The starting design is a 63-residue, three-helix minibinder that sits against a bacterial phosphonate metabolism protein, mainly through its third helix and C-terminus.

Target sequence: MFERYAIFYTPTGPLADFGAHWLGWDSARGCAVAHPVIGGIDVAEITQTPRKYGLHGTLKAPFHLAEGGDLARLQDSATDFAASQAAFNIGALALRYDSGFVALRPNTQPAALLNCAAATVKAFDTFRAPLTDKDIARRRKASLTGRQEQQMLDWGYPFIFDDFHFHLTLSSPLAQDAALRLIEVLSPHLANIVPNPVVIDGITLMGQDAQGMFHHIHRYALTG

Starting design: MSKEFTEALYEFLSKADRLEDDDDFEEYLDEKYEELKSEFNDEEDLEELKKIYNAFQNAELLF

This is the structural model for those sequences.
């Protein structure tokens, strides 16, 4: 039994391998793994915040199961949903410092990506427990727009639909000068690892354990 | 960024990353953010500080 569930894009191949070691957590195997040794960088220190997730792109943010929901029904829904969604191309990803952290981001967000993310939020909403009053109070500290606040209240997460920005987080919050140095150092390590284009051909149902670490439950191919 | 601000910012980042309890983390973030806001007055430095604070506050949402 997991504490929370999520629907993520999870990479495969060399990007998955790099991401697990870079962050220090292999969410597919459910174990810690050693960070790479990269000169001039304390990899463990600068990856602490995103580590628990593993390398991923969020399609539906972590949620507690609603009363009456169970994992078997969630898995059945994920099977049906993935069979209804076609795989799609999101082009090249680039390292960027944005909103205080370094992530891989697409140059543009094609309609297929926006539609899939929106459909994911909607398709799995019945499984989501309402946010607690404490959760809502915490999120309000982040100075959400009126639209983002309404999206949080309606859907449990503020950065959806028109506010959705797909990304694969690589760092904890960093000052700009540290982030720009990181991008300079890390770019050659990623040059032959990140596919171009990136194809999203699967979604992964994730579970968060009692220690807060995220695990793959099952990866569903997009076959629609 | 001035040298003094850079050192203060990196101390903030280092301690925030080490806090495991959610209530201690939130308290530290709020208290340190207000302390640094009152200590520094350069507009670009304060925008950097605000960006970092927001990234930590939104970590469960952005990461």
């Amino acid at each position: 039994m997991f504490e929370r569930y999520a629907i993520f894009y999870t990479p495969t191949g060399p990007l998955a391998d790099f991401g697990a070691h870079w962050l220090g957590w292999d969410s597919a195997r459910g174990c810690a793994v050693a960070h790479p040794v990269i000169g001039g960088i304390d990899v463990a220190e600068i990856t602490q915040t995103p580590r628990k997730y593993g390398l991923h792109g969020t399609l539906k943010a972590p949620f507690h199961l609603a009363e009456g929901g169970d994992l078997a029904r969630l898995q059945d829904s994920a099977t049906d949903f993935a069979a209804s969604q076609a795989a799609f191309n999101i082009g090249a990803l680039a390292l960027r410092y944005d909103s205080g952290f370094v992530a891989l981001r697409p140059n543009t967000q094609p309609a297929a990506l926006l539609n899939c993310a929106a459909a994911t939020v909607k398709a799995f909403d019945t499984f989501r427990a309402p946010l607690t009053d404490k959760d809502i109070a915490r999120r309000r500290k982040a100075s959400l727009t009126g639209r983002q606040e309404q999206q949080m209240l309606d859907w449990g997460y503020p950065f959806i639909f028109d506010d959705f920005h797909f990304h694969l987080t690589l760092s904890s919050p960093l000052a700009q000068d540290a982030a720009l140095r990181l991008i300079e150092v890390l770019s050659p390590h990623l040059a032959n690892i990140v596919p171009n284009p990136v194809v999203i051909d699967g979604i992964t149902l994730m579970g968060q354990d009692a220690q807060g670490m995220f695990h793959h439950i099952h990866r569903y191919a997009l076959t629609g | 960024m001035s040298k003094e601000f850079t050192e203060a910012l990196y101390e903030f980042l280092s301690k925030a990353d080490r806090l495991e309890d959610d209530d201690d983390f939130e308290e530290y973030l709020d208290e340190k953010y207000e302390e640094l806001k009152s200590e520094f007055n350069d507009e670009e430095d304060l925008e950097e500080l605000k960006k970092i604070y927001n990234a930590f506050q939104n970590a469960e949402l952005l990461f």

The binder's Leu61, Leu62 and Phe63 settle among target side chains that include Tyr53, Phe101, Tyr157 and Phe159. Binder Leu13, Ile52, Ala55 and Phe56 gather around target Pro173, while acidic residues on helix 2 pair with target Arg138 and Lys141. All structures and binding outcomes here are computed, and none is measured. Each mutant is built on the template, the best design so far.

Ala55→His is predicted to be severely damaging. In the template, this helix 3 alanine lies against target Gly100 and Pro173, and the mutant cannot be placed reliably. The gap is probably too narrow for a histidine ring.

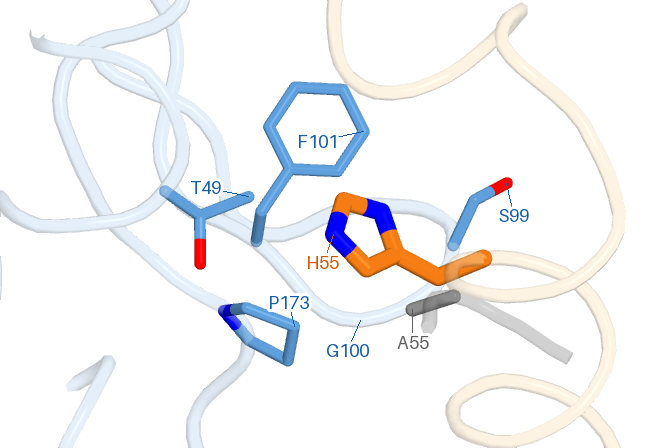
Ala55→His near target Gly100, Phe101 and Pro173, with the old side chain gray, the new one orange and target residues blue. The close-ups each come from a single predicted structure, whose polar contacts are dashed; the text follows the consensus of the predictions, so the two can differ.

Asp30→Trp is tolerated in silico, with no real change, and is not kept. Helix 2 gives up a salt bridge to target Lys141, and the tryptophan finds no lasting partner. That bridge seems dispensable, perhaps because binder Glu26 pairs with the same lysine.

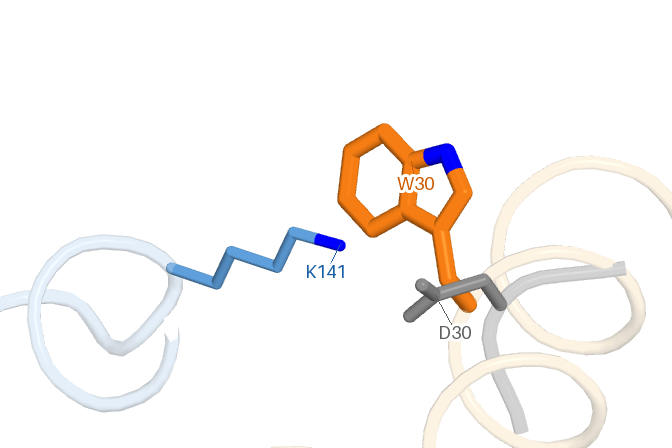
Asp30→Trp beside target Lys141.

Asp30→Tyr + Tyr53→Gln + Phe63→Thr underperforms badly in silico, with no dependable binding arrangement. Binder Tyr53 only grazes target Lys141 in the template, whereas Phe63 fills a pocket lined by target Thr49, Pro50, Tyr53, Phe101 and Thr169. Putting a small, polar threonine there is the likeliest cause, though that swap is not isolated.

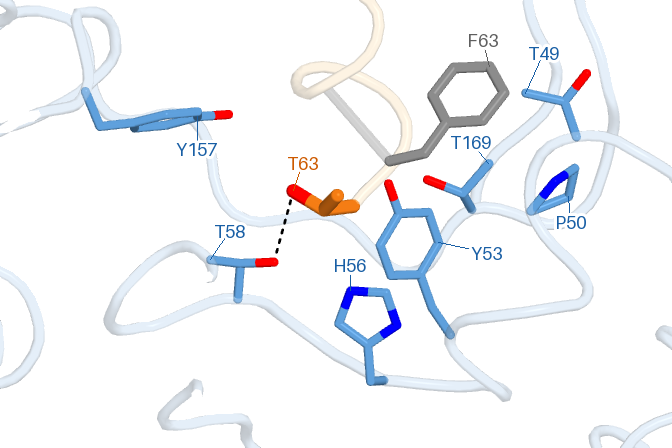
Phe63→Thr among target Thr49, Pro50, Tyr53, His56 and Thr169.

Ala59→Met is predicted to be damaging. The helix 3 alanine skims target Thr49 and Tyr53. Methionine makes fuller contact with Thr49, but binder Phe63 loses target Pro50 and Ser172, suggesting that the longer side chain crowds the terminal residue.

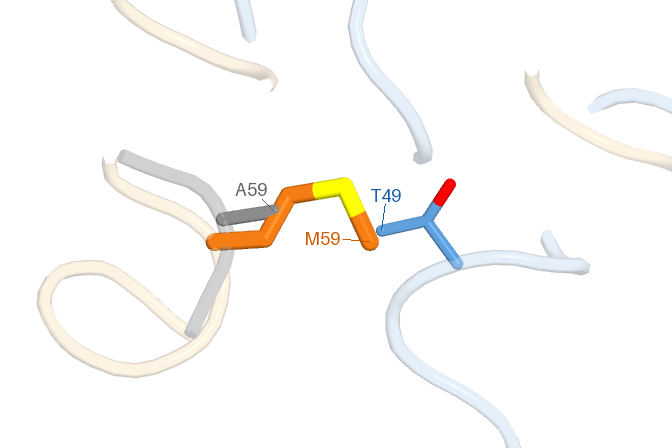
Ala59→Met next to target Thr49.

Asp23→Glu + Ile52→Val underperforms the template in silico. The binder's loop at position 23 loses its salt bridge to target Lys134. On helix 3, valine hardly reaches target Pro173 and Leu174, where the longer isoleucine rests. Either loss could be responsible.

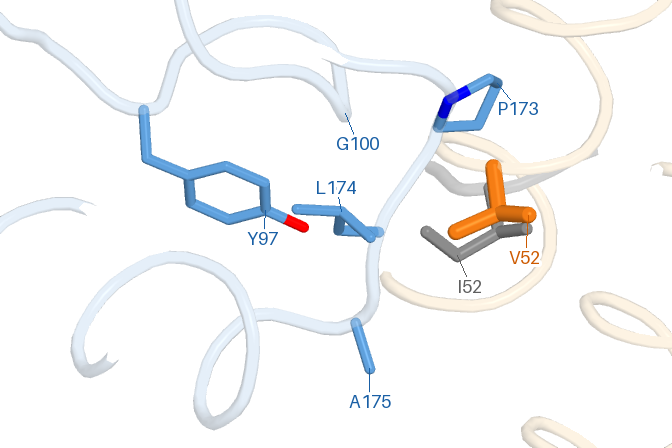
Ile52→Val with target Tyr97, Pro173 and Leu174.

Phe56→Leu outperforms the starting design in silico and becomes the template. Both side chains lean on target Pro173 from helix 3, so that contact needs no aromatic ring. Elsewhere, binder Glu20 gains a hydrogen bond to target Gln48 and binder Asn58 meets target Ala142, while some contacts lapse, including the bridge to target Lys134. The smaller leucine may let the helices settle more comfortably.

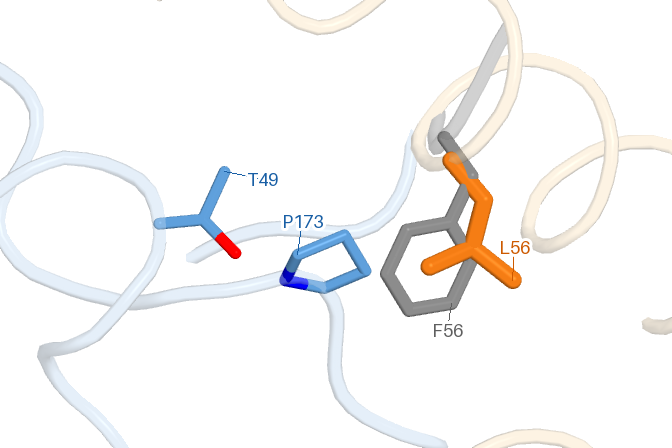
Phe56→Leu with target Thr49 and Pro173.

For Lys50→Arg + Leu61→Thr, the predicted damage is large. Neither residue at binder position 50 engages the target consistently. Thr61 retains the backbone hydrogen bond to target Tyr157 and the packing against Tyr157, Pro158 and Phe159, but lacks leucine's contact with target Arg139. This largely nonpolar patch plausibly prefers a longer hydrocarbon side chain.

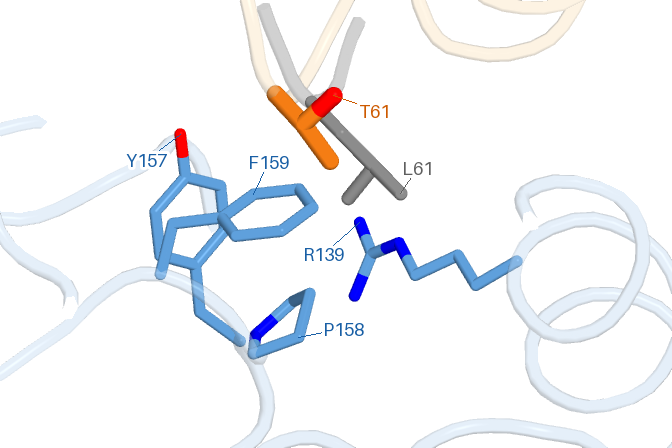
Leu61→Thr against target Arg139, Tyr157, Pro158 and Phe159.

Phe25→Tyr + Glu48→Lys underperforms by a wide margin in silico. Binder Glu48, on helix 3, hydrogen-bonds to the backbone of target Gln176. Lysine, whose charged amine cannot accept such a bond, merely brushes that residue. Binder position 25 has no stable target contact in either form, though its new hydroxyl could disturb the binder's own fold.

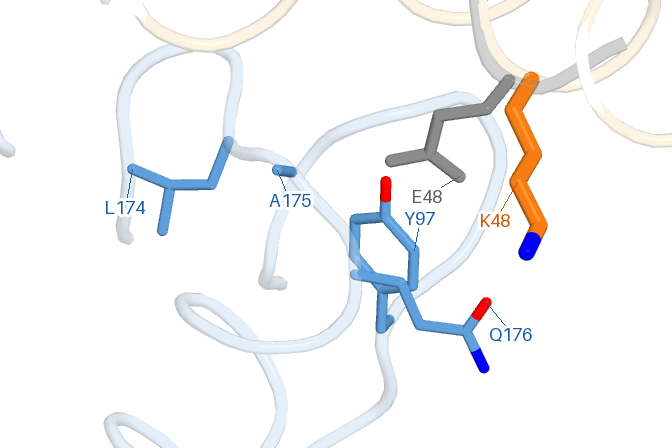
Glu48→Lys near target Tyr97, Leu174, Ala175 and Gln176.

Lys51→Arg + Gln57→Arg + Leu61→Phe is predicted to be highly damaging, and no trustworthy complex emerges. In the template, Lys51 lies along target Tyr97, Ser99 and Gly100, Gln57 meets target Arg138 and Lys141, and Leu61 covers the patch around target Tyr157. All three swaps add bulk to helix 3, so crowding is plausible, but the blame cannot be divided.

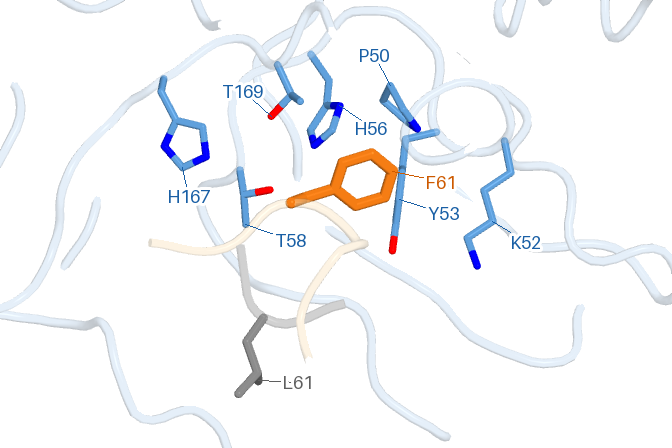
Leu61→Phe, overlaid on the template's pose, with target Pro50, Tyr53, His56 and His167.

Asp17→Leu + Leu61→Ile strongly outperforms the template in silico, and both swaps carry forward. The direct contacts do little to explain it: position 17 keeps its backbone hydrogen bond to target Gln48, and Ile61 has the same partners as leucine. Binder Asp30 and Ala55 do gain packing against target Lys141 and Gly100, respectively. Removing a charge from helix 1 at the interface may help, as may isoleucine's different branching.

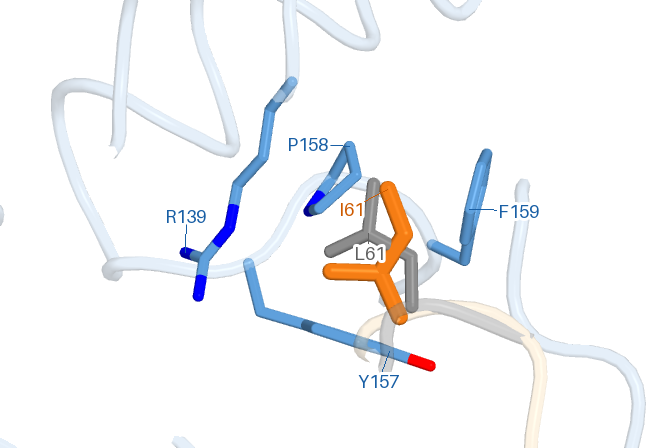
Leu61→Ile against target Arg139, Tyr157, Pro158 and Phe159.

Leu17→Asp + Ile52→Ala is predicted to be very damaging, leaving the binder's placement uncertain. In the template, Leu17 bonds through the backbone to target Gln48, and Ile52 only lightly touches target Tyr97, Gly100, Leu174 and Ala175. Earlier templates dock with Asp17, so alanine may contribute by leaving a hollow beside helix 3, although the restored charge could also matter.

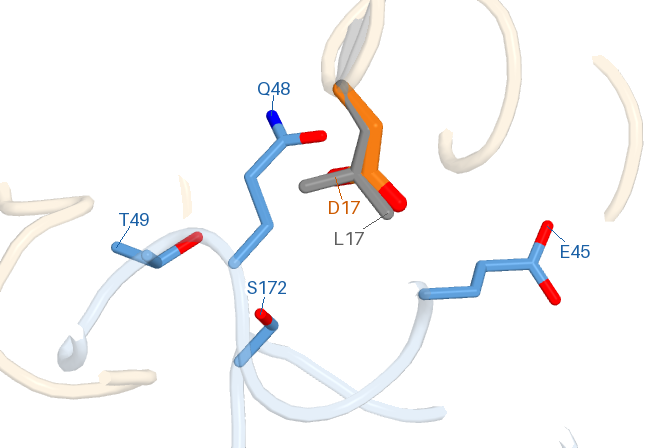
Leu17→Asp, overlaid on the template's pose, with target Glu45, Gln48, Thr49 and Ser172.

Glu60→Asp is predicted to be tolerated, roughly matching the template, which stays as it is. Near the end of helix 3, glutamate forms a salt bridge with target Arg4 and a hydrogen bond with target Tyr53. The shorter aspartate makes neither, so these links appear to add little, at least while the negative charge remains.

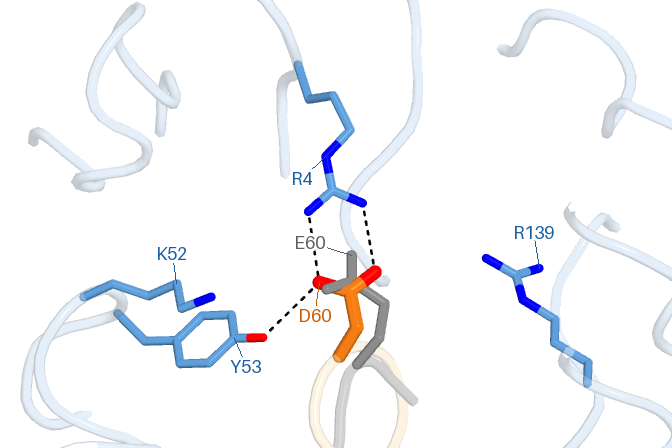
Glu60→Asp among target Arg4, Lys52, Tyr53 and Arg139.

In silico, Leu9→Asn + Glu20→Gln + Glu48→Val underperforms heavily and yields no convincing docked structure. The template's Glu20 hydrogen-bonds to target Gln48 and Thr49, and its Glu48 makes the link to target Gln176, which a valine side chain cannot supply. Binder Leu9 scarcely reaches target Ala175, but a polar replacement might destabilize helix 1. Any of the three could contribute.

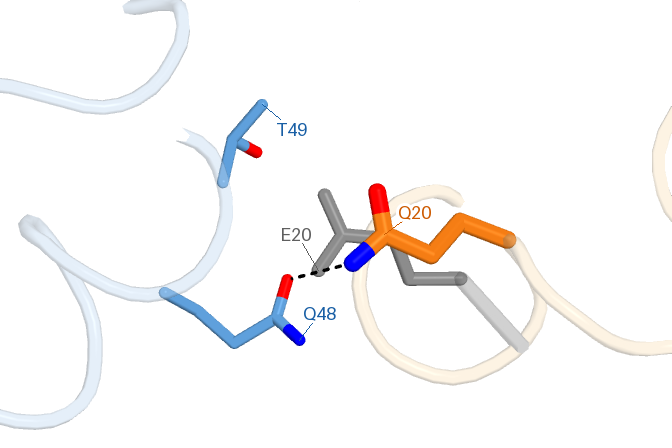
Glu20→Gln beside target Gln48 and Thr49.

Glu48→Trp + Leu56→Ile is predicted to be sharply damaging. Tryptophan trades the bond to target Gln176 for one to target Tyr97 and spreads over Pro173, Leu174 and Ala175, while Ile56 loses leucine's hold on target Pro173. The binder shifts, and helix 1 loses hydrogen bonds to target Gln48 and Asp177. The new contacts apparently fail to make up for the original seating.

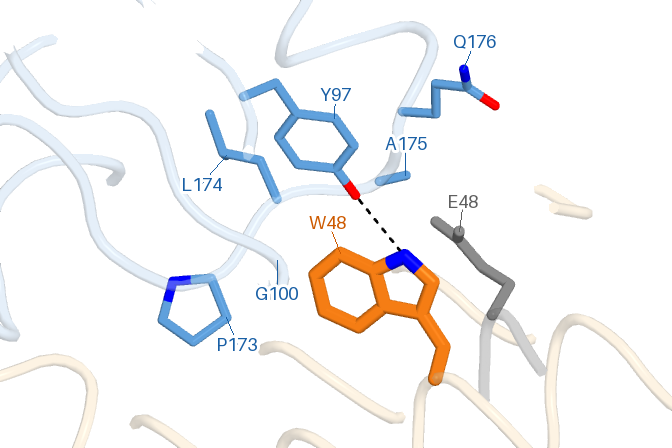
Glu48→Trp with target Tyr97, Pro173, Leu174, Ala175 and Gln176.

Tyr10→Ser + Gln57→Leu + Phe63→Leu is predicted to be advantageous and becomes the template. Ser10 gives up helix 1 contacts with target Ala175 and Asp177. Leu57 lies against target Arg138 as well as Lys141, probably along their hydrocarbon stems. Leu63 still occupies the terminal pocket, though it leaves target Ser172 and Pro173, and its backbone hydrogen bond moves from target His56 to His167. The gain belongs to the three swaps together.

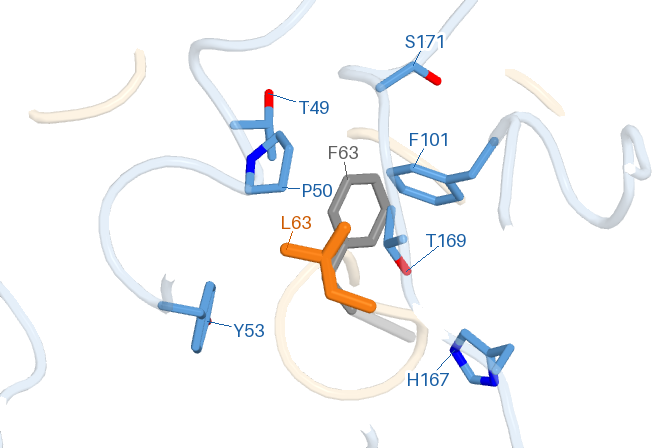
Phe63→Leu among target Thr49, Pro50, Tyr53, Phe101, His167 and Thr169.

This mutant is the best design overall, far outperforming the start in silico with a confidently predicted interface. It carries Tyr10→Ser + Asp17→Leu + Phe56→Leu + Gln57→Leu + Leu61→Ile + Phe63→Leu.

Final design: MSKEFTEALSEFLSKALRLEDDDDFEEYLDEKYEELKSEFNDEEDLEELKKIYNALLNAEILL

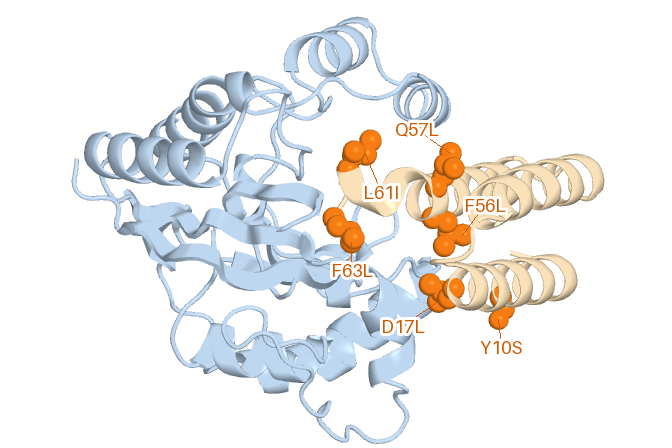
The whole final complex, with the target pale blue, the binder pale orange and side chains that differ from the start as orange spheres.

For this target, the predictions favor a binder with a hydrophobic C-terminus. Ile61 sits against target Arg139, Tyr157, Pro158 and Phe159, Leu62 against target Phe101 and Phe159, and Leu63 in the pocket around target Tyr53. Backbone hydrogen bonds to target Tyr157 and His167 secure this stretch. Around target Pro173, the favored binder residues are a small Ala55 and Leu56, the only improvement tested alone. Binder position 59 does better as alanine than as methionine.

With less certainty, since the swaps come in groups, the predictions favor leucine at binder positions 17 and 57, isoleucine at 52, and glutamate at 48 to reach the backbone of target Gln176. The salt bridges from binder positions 30 and 60 each look optional. The changes to avoid are added bulk where helix 3 lies close to the target and, probably, small polar side chains at binder positions 61 and 63.